The binder covers a loop-rich face of its target, a DUF4258 domain-containing protein from Paenibacillus. This surface includes a glycine-rich loop bearing lysine and arginine, histidines on a helix, and a nonpolar patch of alanine, valine and phenylalanine.

Target sequence: MDELANSGVKYNPNDVVAVTRNADGKLVWIENGNSQAGLNHILNHADDFAAKGISQGQLPEFITKAVSGGKIVGYQGKGTGRPIYEVSFNGQTQRVAITTGNNGFIVGANPVSIK

Starting design, a 94-residue minibinder: GEFLEFDLGGLSPEEYVEKLARELPIFRNKEYREDLLEALEEGDYEFAREVMIEVVLEVHGNLPEDKVDEFLEKLNKIVKVNIKEVKKYLRERR

This is the structural model for those sequences.
């Protein structure tokens, strides 16, 4: 929490759910947000996550583990704005695409199937 | 509510993205342009909106309020923007 306040980024101080650092040491964070951005937006995929064994209540932990400790195995798109992370969670290998803004704000996430 | 909605108006995704880049210089950023183009070509409007939110947040983080308002007005001429809801969201962020 204090790390965000000292970082100079604009964020909603009353709405922060989780803060971590990615593999490069950059601050990234999740806000509750709304239907367009943040955790409430990610919850639009709640059924898809649940089908992979990741409950709604686990999403902040899962997403932060993915960005901090996951391995980037690809990208959705030709840019680098939506990396696909592979991470072990609940004893299973999981993949998740995560949209992170340039300032570290986690905009969205969706699960990715492993074949 | 929905912050923004794409209406290509008969333009191809490439023509639409080129129109954005011509009117709003931030869309000349290669990564934004490529992500948005691919999202629109694939019909991945969720990802397209997420890219646009990234753009709006970058503008908000780097420009004074009157310039942010100008950006949103220009953006709304090309992408249907719920300016009231977007500005409400931006005001919560400090």
């Amino acid at each position: 929490m204090d790390e965000l306040a000292n970082s100079g980024v604009k964020y909603n101080p009353n709405d922060v759910v989780a803060v971590t650092r990615n593999a490069d040491g950059k601050l990234v964070w999740i806000e509750n947000g709304n239907s367009q951005a943040g955790l409430n937006h990610i919850l639009n995929h709640a059924d898809d996550f649940a089908a992979k064994g990741i409950s709604q209540g686990q999403l902040p932990e899962f997403i932060t583990k993915a960005v901090s400790g996951g391995k980037i195995v690809g990208y959705q798109g030709k840019g680098t704005g939506r990396p696909i992370y592979e991470v072990s969670f609940n004893g299973q290998t999981q993949r998740v695409a995560i949209t992170t803004g340039n300032n570290g704000f986690i905009v969205g996430a969706n699960p990715v199937s492993i074949k | 509510g929905e912050f923004l909605e794409f209406d290509l108006g008969g333009l191809s995704p490439e023509e639409y993205v080129e129109k954005l880049a011509r009117e709003l210089p931030i869309f000349r950023n290669k990564e934004y342009r490529e992500d948005l183009l691919e999202a629109l070509e694939e019909g991945d409007y969720e990802f397209a909106r997420e890219v646009m939110i990234e753009v709006v947040l970058e503008v908000h983080g780097n420009l004074p309020e009157d310039k942010v308002d100008e950006f949103l007005e220009k953006l709304n001429k090309i992408v249907k923007v719920n300016i009231k809801e977007v500005k409400k969201y931006l005001r919560e962020r400090r």

All structures and outcomes here are model predictions, not experimental results.

Round 1 tries p.Glu46Ser, in the binder's third helix. Here's what it does: it sharply lowers predicted affinity. Glu46 rests against the target's His41 and His45 and hydrogen bonds to both. Serine is probably too short to do the same, but the variant cannot be placed reliably on the target, so the cause of the drop in this background is uncertain. The starting design stays.

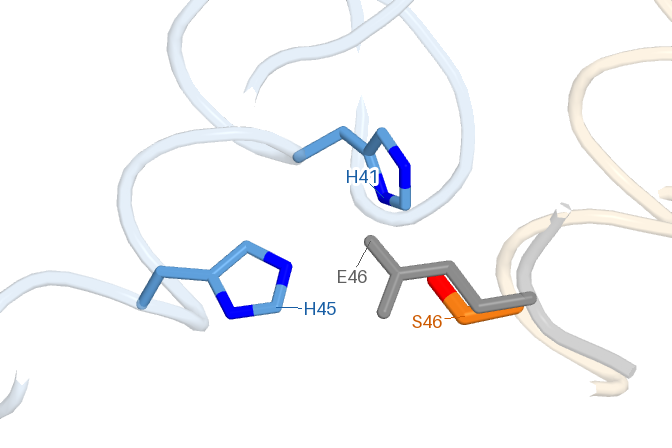
The binder's p.Glu46Ser beside target His41 and His45, with the old side chain in gray, the new one in orange and target residues in blue. The close-ups each come from a single predicted structure, whose polar contacts are dashed; the discussion ignores those that don't recur across predictions.

Round 2 brings p.Glu38Ser, in the second helix, which is worth a look because it greatly improves predicted binding. Glu38 lies against Gly77 and Lys78 in the target's glycine-rich loop and hydrogen bonds to the Lys78 backbone. Serine keeps that bond and the Lys78 contact without leaning on Gly77. A short polar side chain plausibly does the same job with less crowding and less flexibility to give up. Ser38 is carried forward.

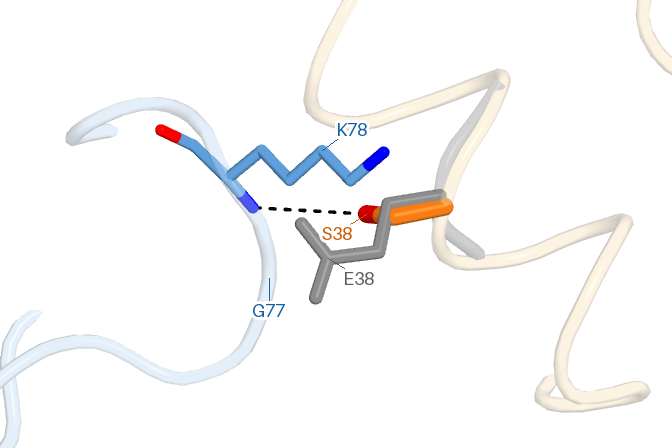
The p.Glu38Ser site with target Gly77 and Lys78.

When round 3 introduces p.Phe3Asn into the best design so far, predicted binding holds about steady. Phe3, in the binder's N-terminal loop, sits against the target's Asn34 and Gln36. Asparagine touches Gln36 and bonds to it through its own backbone, while binder Ile53 loses contact with target Gln36 and Ala37. The ring seems dispensable, but with nothing gained, Phe3 stays.

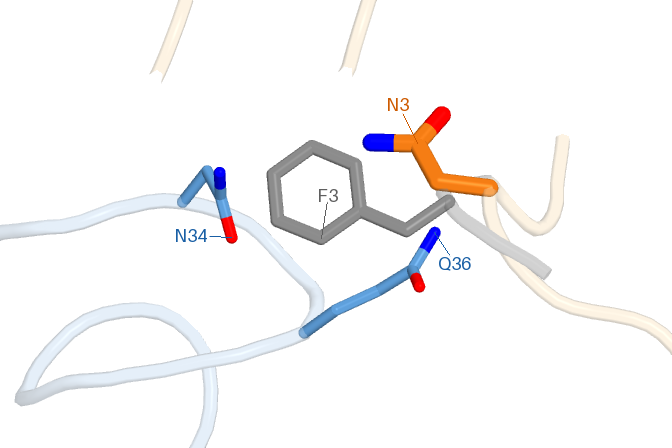
The p.Phe3Asn site with target Asn34 and Gln36.

In round 4, the p.Glu50Asp variant is predicted to bind less favorably than the best design so far. From the third helix, Glu50 hydrogen bonds to the target's His41 and Thr99, touches Val107 and forms a salt bridge with Arg82. Aspartate keeps most of this but loses the Thr99 bond, and binder Ile53 comes away from target Gln36 and Ala37. New contacts elsewhere with target Gln76 and Thr80 do not compensate. Since the charge is unchanged, reach is the likely issue, and Glu50 stays.

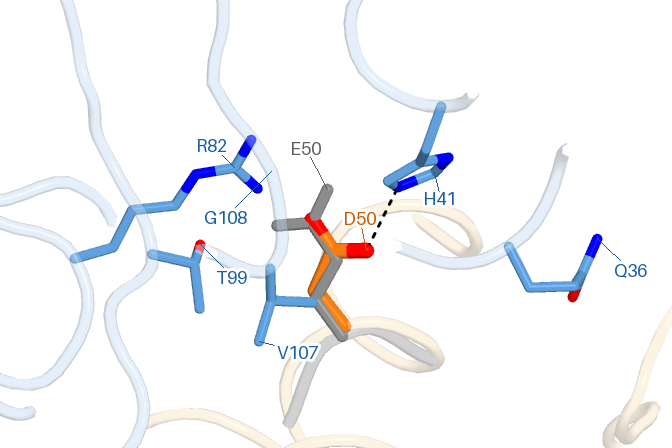
The p.Glu50Asp site among target His41, Arg82, Thr99 and Val107.

Round 5 makes p.Glu54Ala, a turn further along that helix, and it raises predicted affinity. Glu54 presses on the target's Thr99 and Gly101 with no hydrogen bond or salt bridge to the target. Alanine only grazes Gly101 and Val107, while binder Phe47 gains contact with target Gly81. Partly burying an unpaired charge is costly, so removing it may outweigh the lost packing. Ala54 is carried forward.

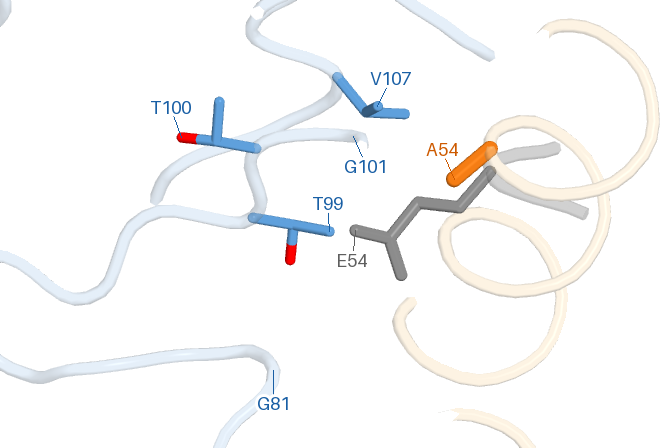
The p.Glu54Ala site with target Thr99, Gly101 and Val107.

Round 6's p.His60Ala deserves a look because it impairs predicted binding. His60, at the end of the third helix, lies against the target's Lys10 and bonds to it through the binder backbone. Alanine hardly reaches Lys10, and the bond disappears too. The histidine side chain may help seat this end of the helix, and it stays.

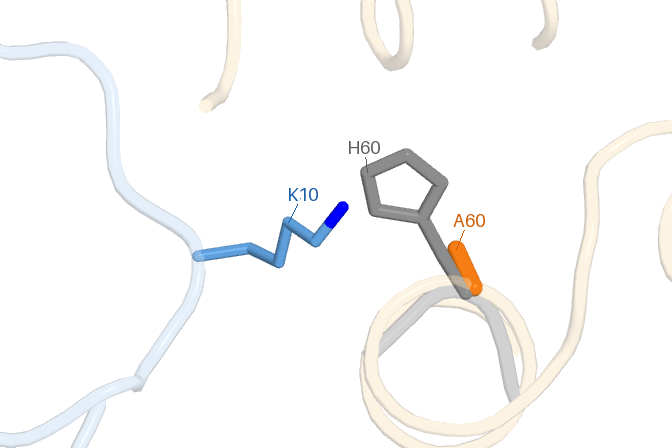
The p.His60Ala site beside target Lys10.

When p.His60Trp goes into the best design so far in round 7, predicted binding declines. Tryptophan preserves both the packing and the backbone bond with target Lys10. Binder Gly1 also gains a bond to target Gln36, and binder Ser38 a contact with target Gly77, so the contacts do not explain the loss. His60 is kept, having beaten both a smaller and a larger residue.

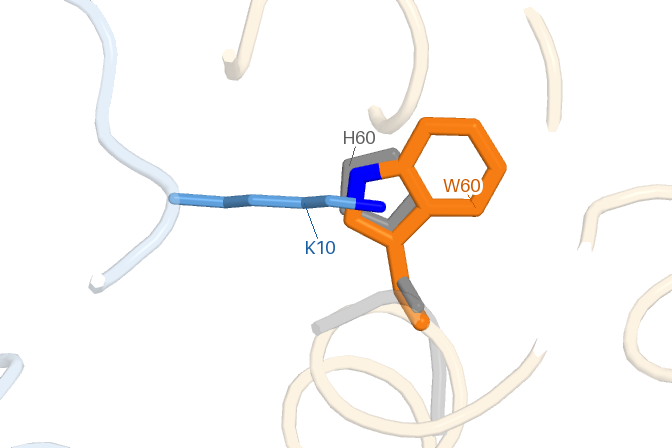
The p.His60Trp site beside target Lys10.

In round 8, the p.Ser38Ile variant is predicted to bind the target less favorably than the best design so far. Isoleucine lies against the target's Gly77 and Lys78 but has no hydroxyl to bond with the Lys78 backbone. Branched, nonpolar bulk seems a poor match for a loop that offers polar backbone groups. Ser38 stays.

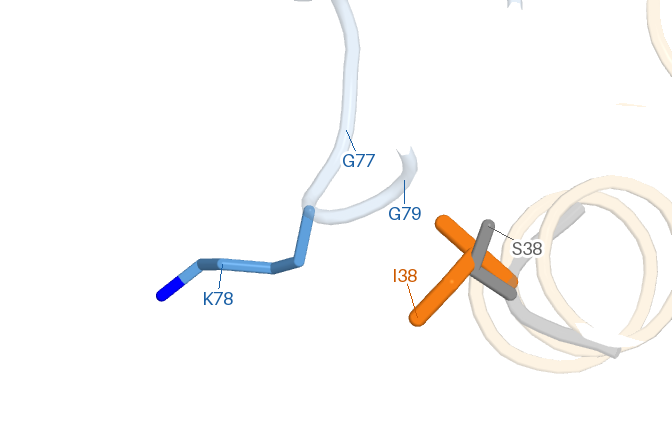
The p.Ser38Ile site with target Gly77, Lys78 and Gly79.

Round 9 tries p.Leu57Ala, in the third helix. Here's the effect: predicted affinity falls. Leu57 sits against the target's Phe105, whereas alanine only brushes that ring and Asn103. Elsewhere, binder Phe47 loses target Gly81, while binder Asp35 and Arg93 pick up contacts with target Gly79 and Lys10, respectively. Lost hydrophobic cover over the ring is the likeliest cost, and Leu57 stays.

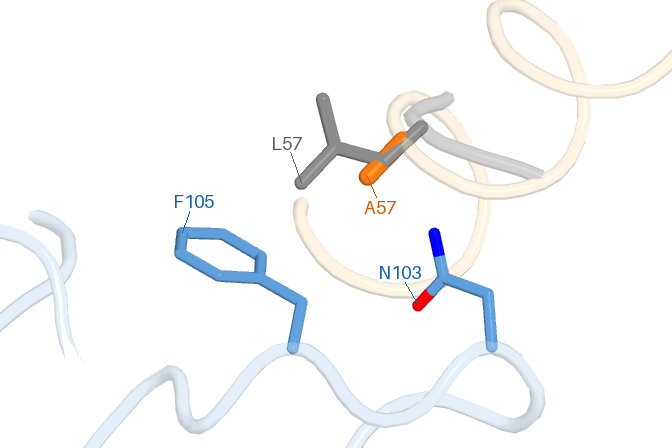
The p.Leu57Ala site with target Asn103 and Phe105.

Round 10's p.Ser38Gln is worth examining because it weakens predicted binding. Although glutamine can hydrogen bond, it rests on the target's Gly77 and Lys78 without making serine's bond to the backbone. Glutamate, isoleucine and glutamine all trail serine, which suggests that polarity alone is not enough and small size matters here. Ser38 stays.

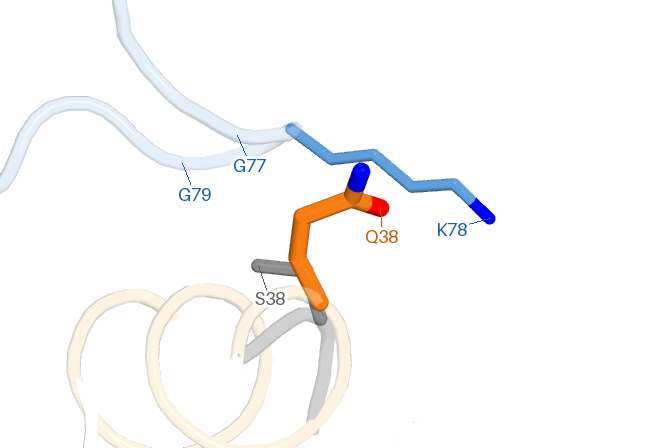
The p.Ser38Gln site with target Gly77, Lys78 and Gly79.

When round 11 introduces p.Glu31Ser and p.Tyr89Phe together, predicted binding improves. In the binder's second helix, Glu31 hydrogen bonds to target Thr80, and serine bonds to both that residue's side chain and its backbone. Binder Asp35 shifts its bond from the Thr80 backbone to that of target Gly79, binder Glu34 settles against target Lys78, and binder Phe47 leaves target Gly81.

In the fifth helix, Phe89 skims the target's Asn34, Ala37 and Phe105 much as tyrosine does, but no longer brushes the target's Glu31. A closer fit to the glycine-rich loop could explain the gain, as could a less polar ring near the nonpolar patch. Neither mutation is tested alone, and both are carried forward.

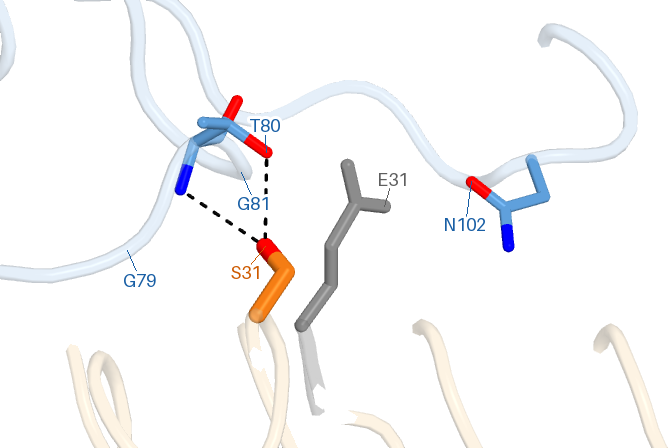
The binder's p.Glu31Ser with target Gly79, Thr80, Gly81 and Asn102.

In round 12, the variant combining p.Glu46Ser and p.Arg93Tyr is computed to bind less favorably than the best design so far. Ser46 gives up the bonds to target His41 and His45. In the binder's C-terminal tail, Tyr93 keeps arginine's contacts with target Lys10 and Tyr11 and adds Phe105, but trades a salt bridge with the target's Glu31 for a hydrogen bond. Binder Glu58 and Glu92 gain contacts with target Asn102 and Asn12, respectively. Either mutation could be responsible for the decline, and neither is kept.

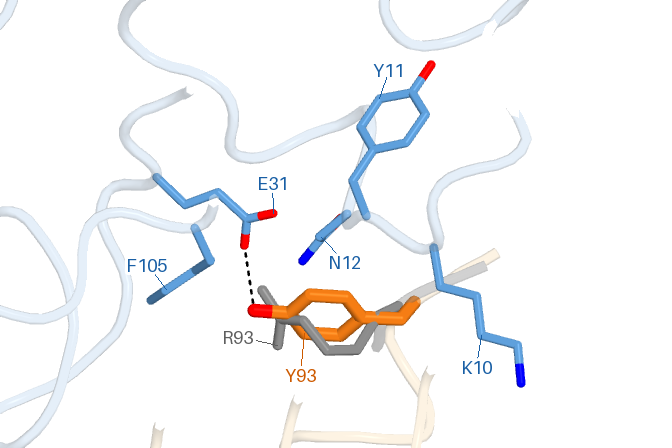
The p.Arg93Tyr site with target Lys10, Tyr11, Glu31 and Phe105.

Round 13 pairs p.Phe47Asp with p.His60Trp, and here's what they do: they lower predicted affinity by a wide margin. Phe47, in the third helix, lies against the target's Gln76 and Arg82. Aspartate hydrogen bonds to Gln76 and forms a salt bridge with Arg82, but binder Glu46 loses its bond to target His41. Trp60 touches target Lys10 without the backbone bond. Since p.His60Trp alone costs less in an earlier background, Asp47 probably adds to the damage, perhaps by crowding negative charge near binder Glu46 and Glu50. Both mutations are dropped.

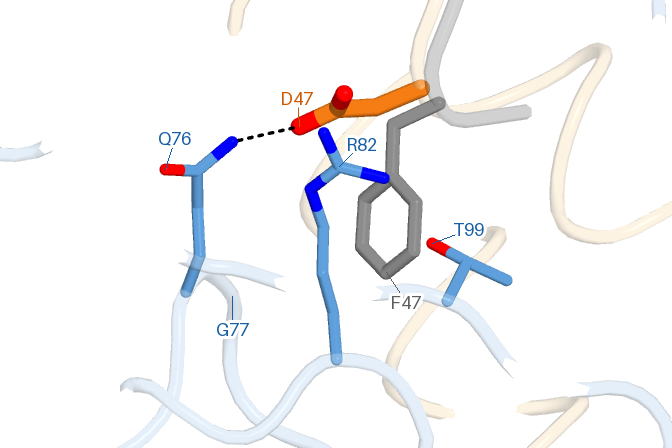
The p.Phe47Asp site with target Gln76 and Arg82.

Round 14's p.Glu92Lys is worth a look because it reverses a charge yet hardly moves predicted binding. At this spot in the fifth helix, either residue only skirts the target's Tyr11, Asn12 and Pro13, which may be why charge matters so little. Binder Leu4 gains a backbone bond to target Gln36 and binder Arg93 reaches target Phe105, without evident benefit. Glu92 stays.

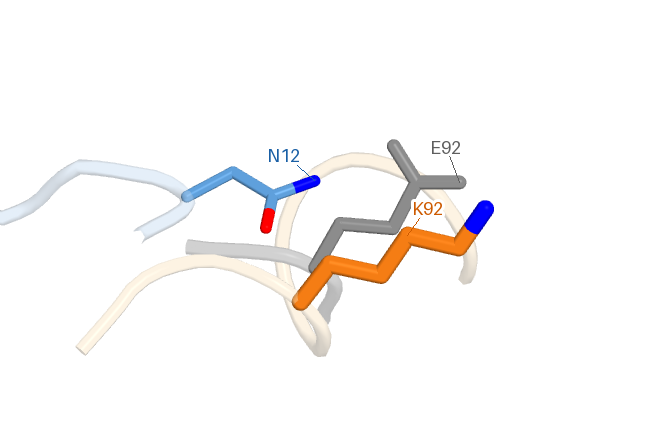
The p.Glu92Lys site beside target Asn12.

When p.Asp35Glu enters the second helix in round 15, predicted binding declines. Asp35 bonds to the backbone of the target's Gly79 and Gly81, while glutamate holds only Gly81. Binder Ser31 also loses its bonds to target Thr80, and binder Glu34 comes off target Lys78. The extra methylene appears to upset the fit along the whole loop, so Asp35 stays.

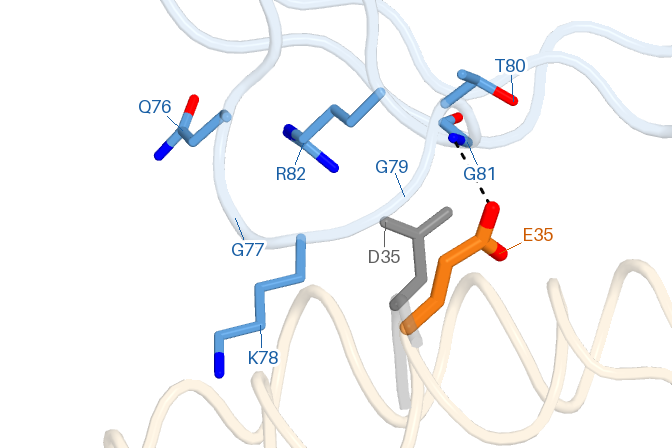
The p.Asp35Glu site along the target loop from Gln76 to Arg82.

In round 16's modelled complex, the p.Ile53Val variant binds about as favorably as the best design so far. Ile53, midway along the third helix, contacts the target's Gln36, Ala37 and Val107. Valine retains only Val107, suggesting that this nonpolar contact is enough here. Ile53 is kept.

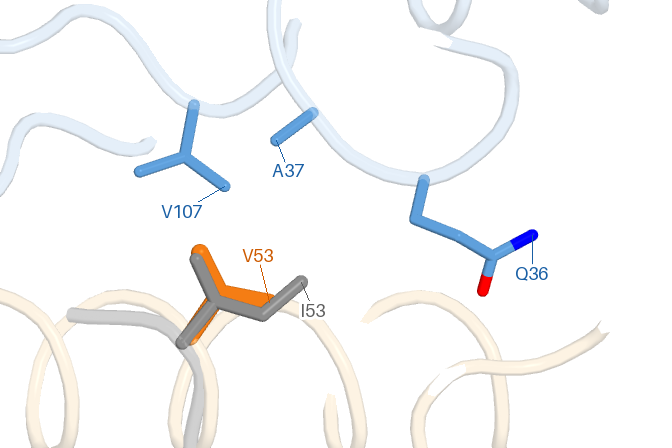
The p.Ile53Val site with target Gln36, Ala37 and Val107.

Round 17 makes p.Gly61Gln, at the tip of the third helix, and it leaves predicted affinity essentially unchanged. Glycine scarcely meets target Lys10, while glutamine bonds to the backbone of the target's Gly8 and Lys10 and touches Val9 and Asn103. The new interactions may only repay the cost of ordering a flexible side chain and stripping its water. Gly61 stays.

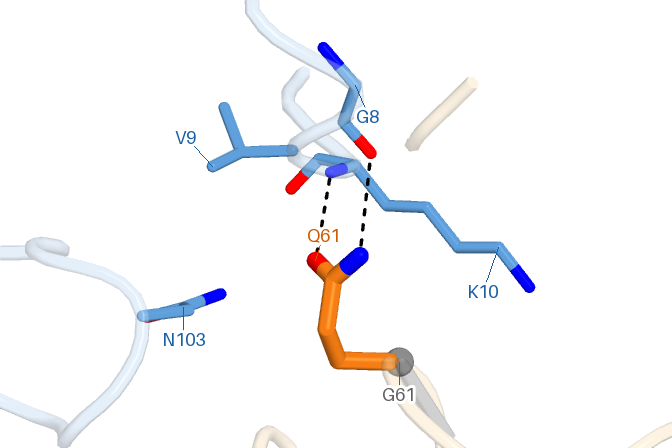
The p.Gly61Gln site with target Gly8, Val9, Lys10 and Asn103.

Round 18 returns to p.Glu46Ser alone, which merits a look because this time predicted binding barely moves. Glutamate's bonds to target His41 and His45 are lost, leaving serine in faint contact with His41. The same mutation is very costly in the starting design, so the mutations adopted since may make the interface less dependent on this site. Glu46 is retained.

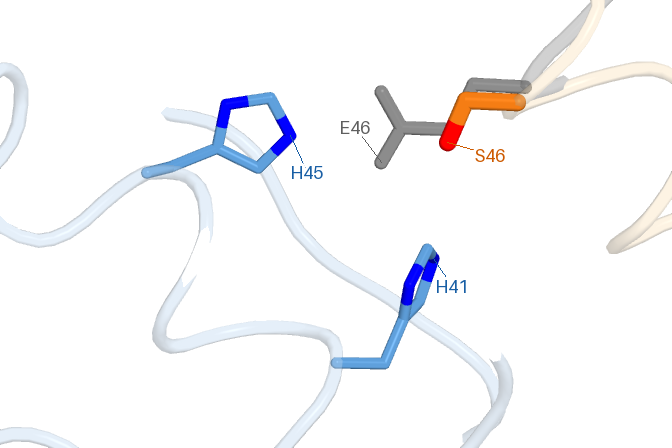
The p.Glu46Ser site with target His41 and His45.

When round 19 introduces p.Glu2Pro and p.Leu4Phe into the N-terminal loop, predicted binding improves. Pro2 only grazes target Gln36, as glutamate does. Phe4 gives up leucine's slight touch on Gln36 and has no lasting contact with the target, and binder Ile53 also leaves Gln36. These contacts do not explain the gain. Proline might stiffen the loop, or phenylalanine might settle against the binder itself, but their effects cannot be separated. Both are carried forward.

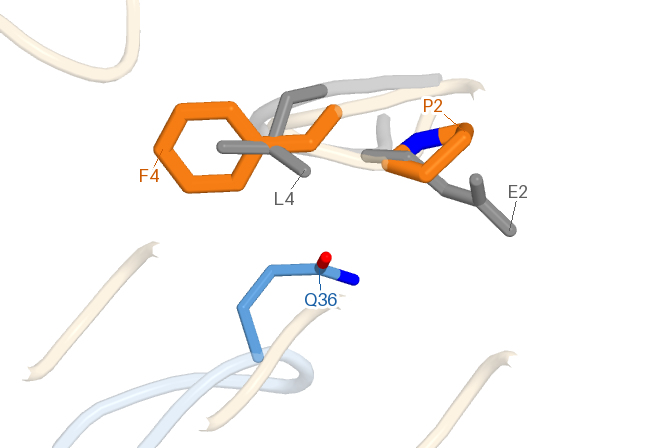
The p.Glu2Pro and p.Leu4Phe sites with target Gln36.

The best design overall carries p.Glu2Pro, p.Leu4Phe, p.Glu31Ser, p.Glu38Ser, p.Glu54Ala and p.Tyr89Phe. It is predicted to bind far better than the start, with a confidently modelled interface.

Final sequence: GPFFEFDLGGLSPEEYVEKLARELPIFRNKSYREDLLSALEEGDYEFAREVMIAVVLEVHGNLPEDKVDEFLEKLNKIVKVNIKEVKKFLRERR

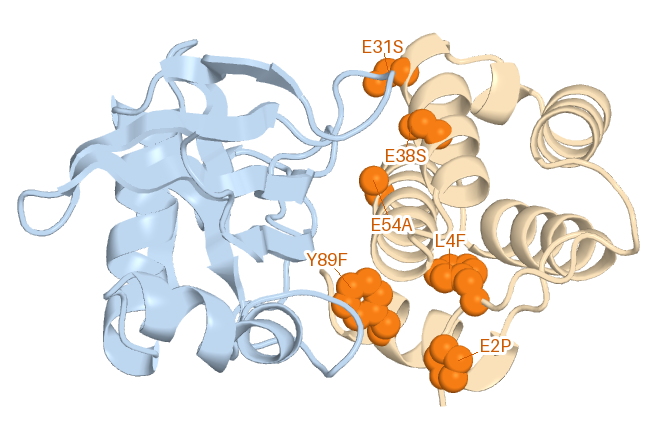
The whole final complex, with the target in pale blue, the binder in pale orange and side chains that differ from the start as orange spheres.

Against the target's glycine-rich loop, the predictions favor short polar side chains that bond to its backbone. That means binder Asp35 and Ser38, where every larger residue tried does worse, and possibly Ser31, which is tested only alongside Phe89. On the binder's third helix, they favor the full reach of Glu50 toward target His41, Thr99 and Arg82, a small uncharged residue at 54, leucine at 57 over target Phe105, and histidine at 60 against target Lys10. Either isoleucine or valine serves at 53.

With less certainty, they support keeping binder Phe47 against target Arg82, binder Arg93 paired with the target's Glu31, and the binder's Pro2 and Phe4 together. Binder Glu46 is the safer choice opposite the target's histidines, though its importance depends on the background. What they disfavor is extra bulk against the glycine-rich loop, an unpaired charge at 54, shortening at 50 or 57, and probably an acid at 47. Extra contacts at the rim, as at position 61, need not bring any gain in predicted binding.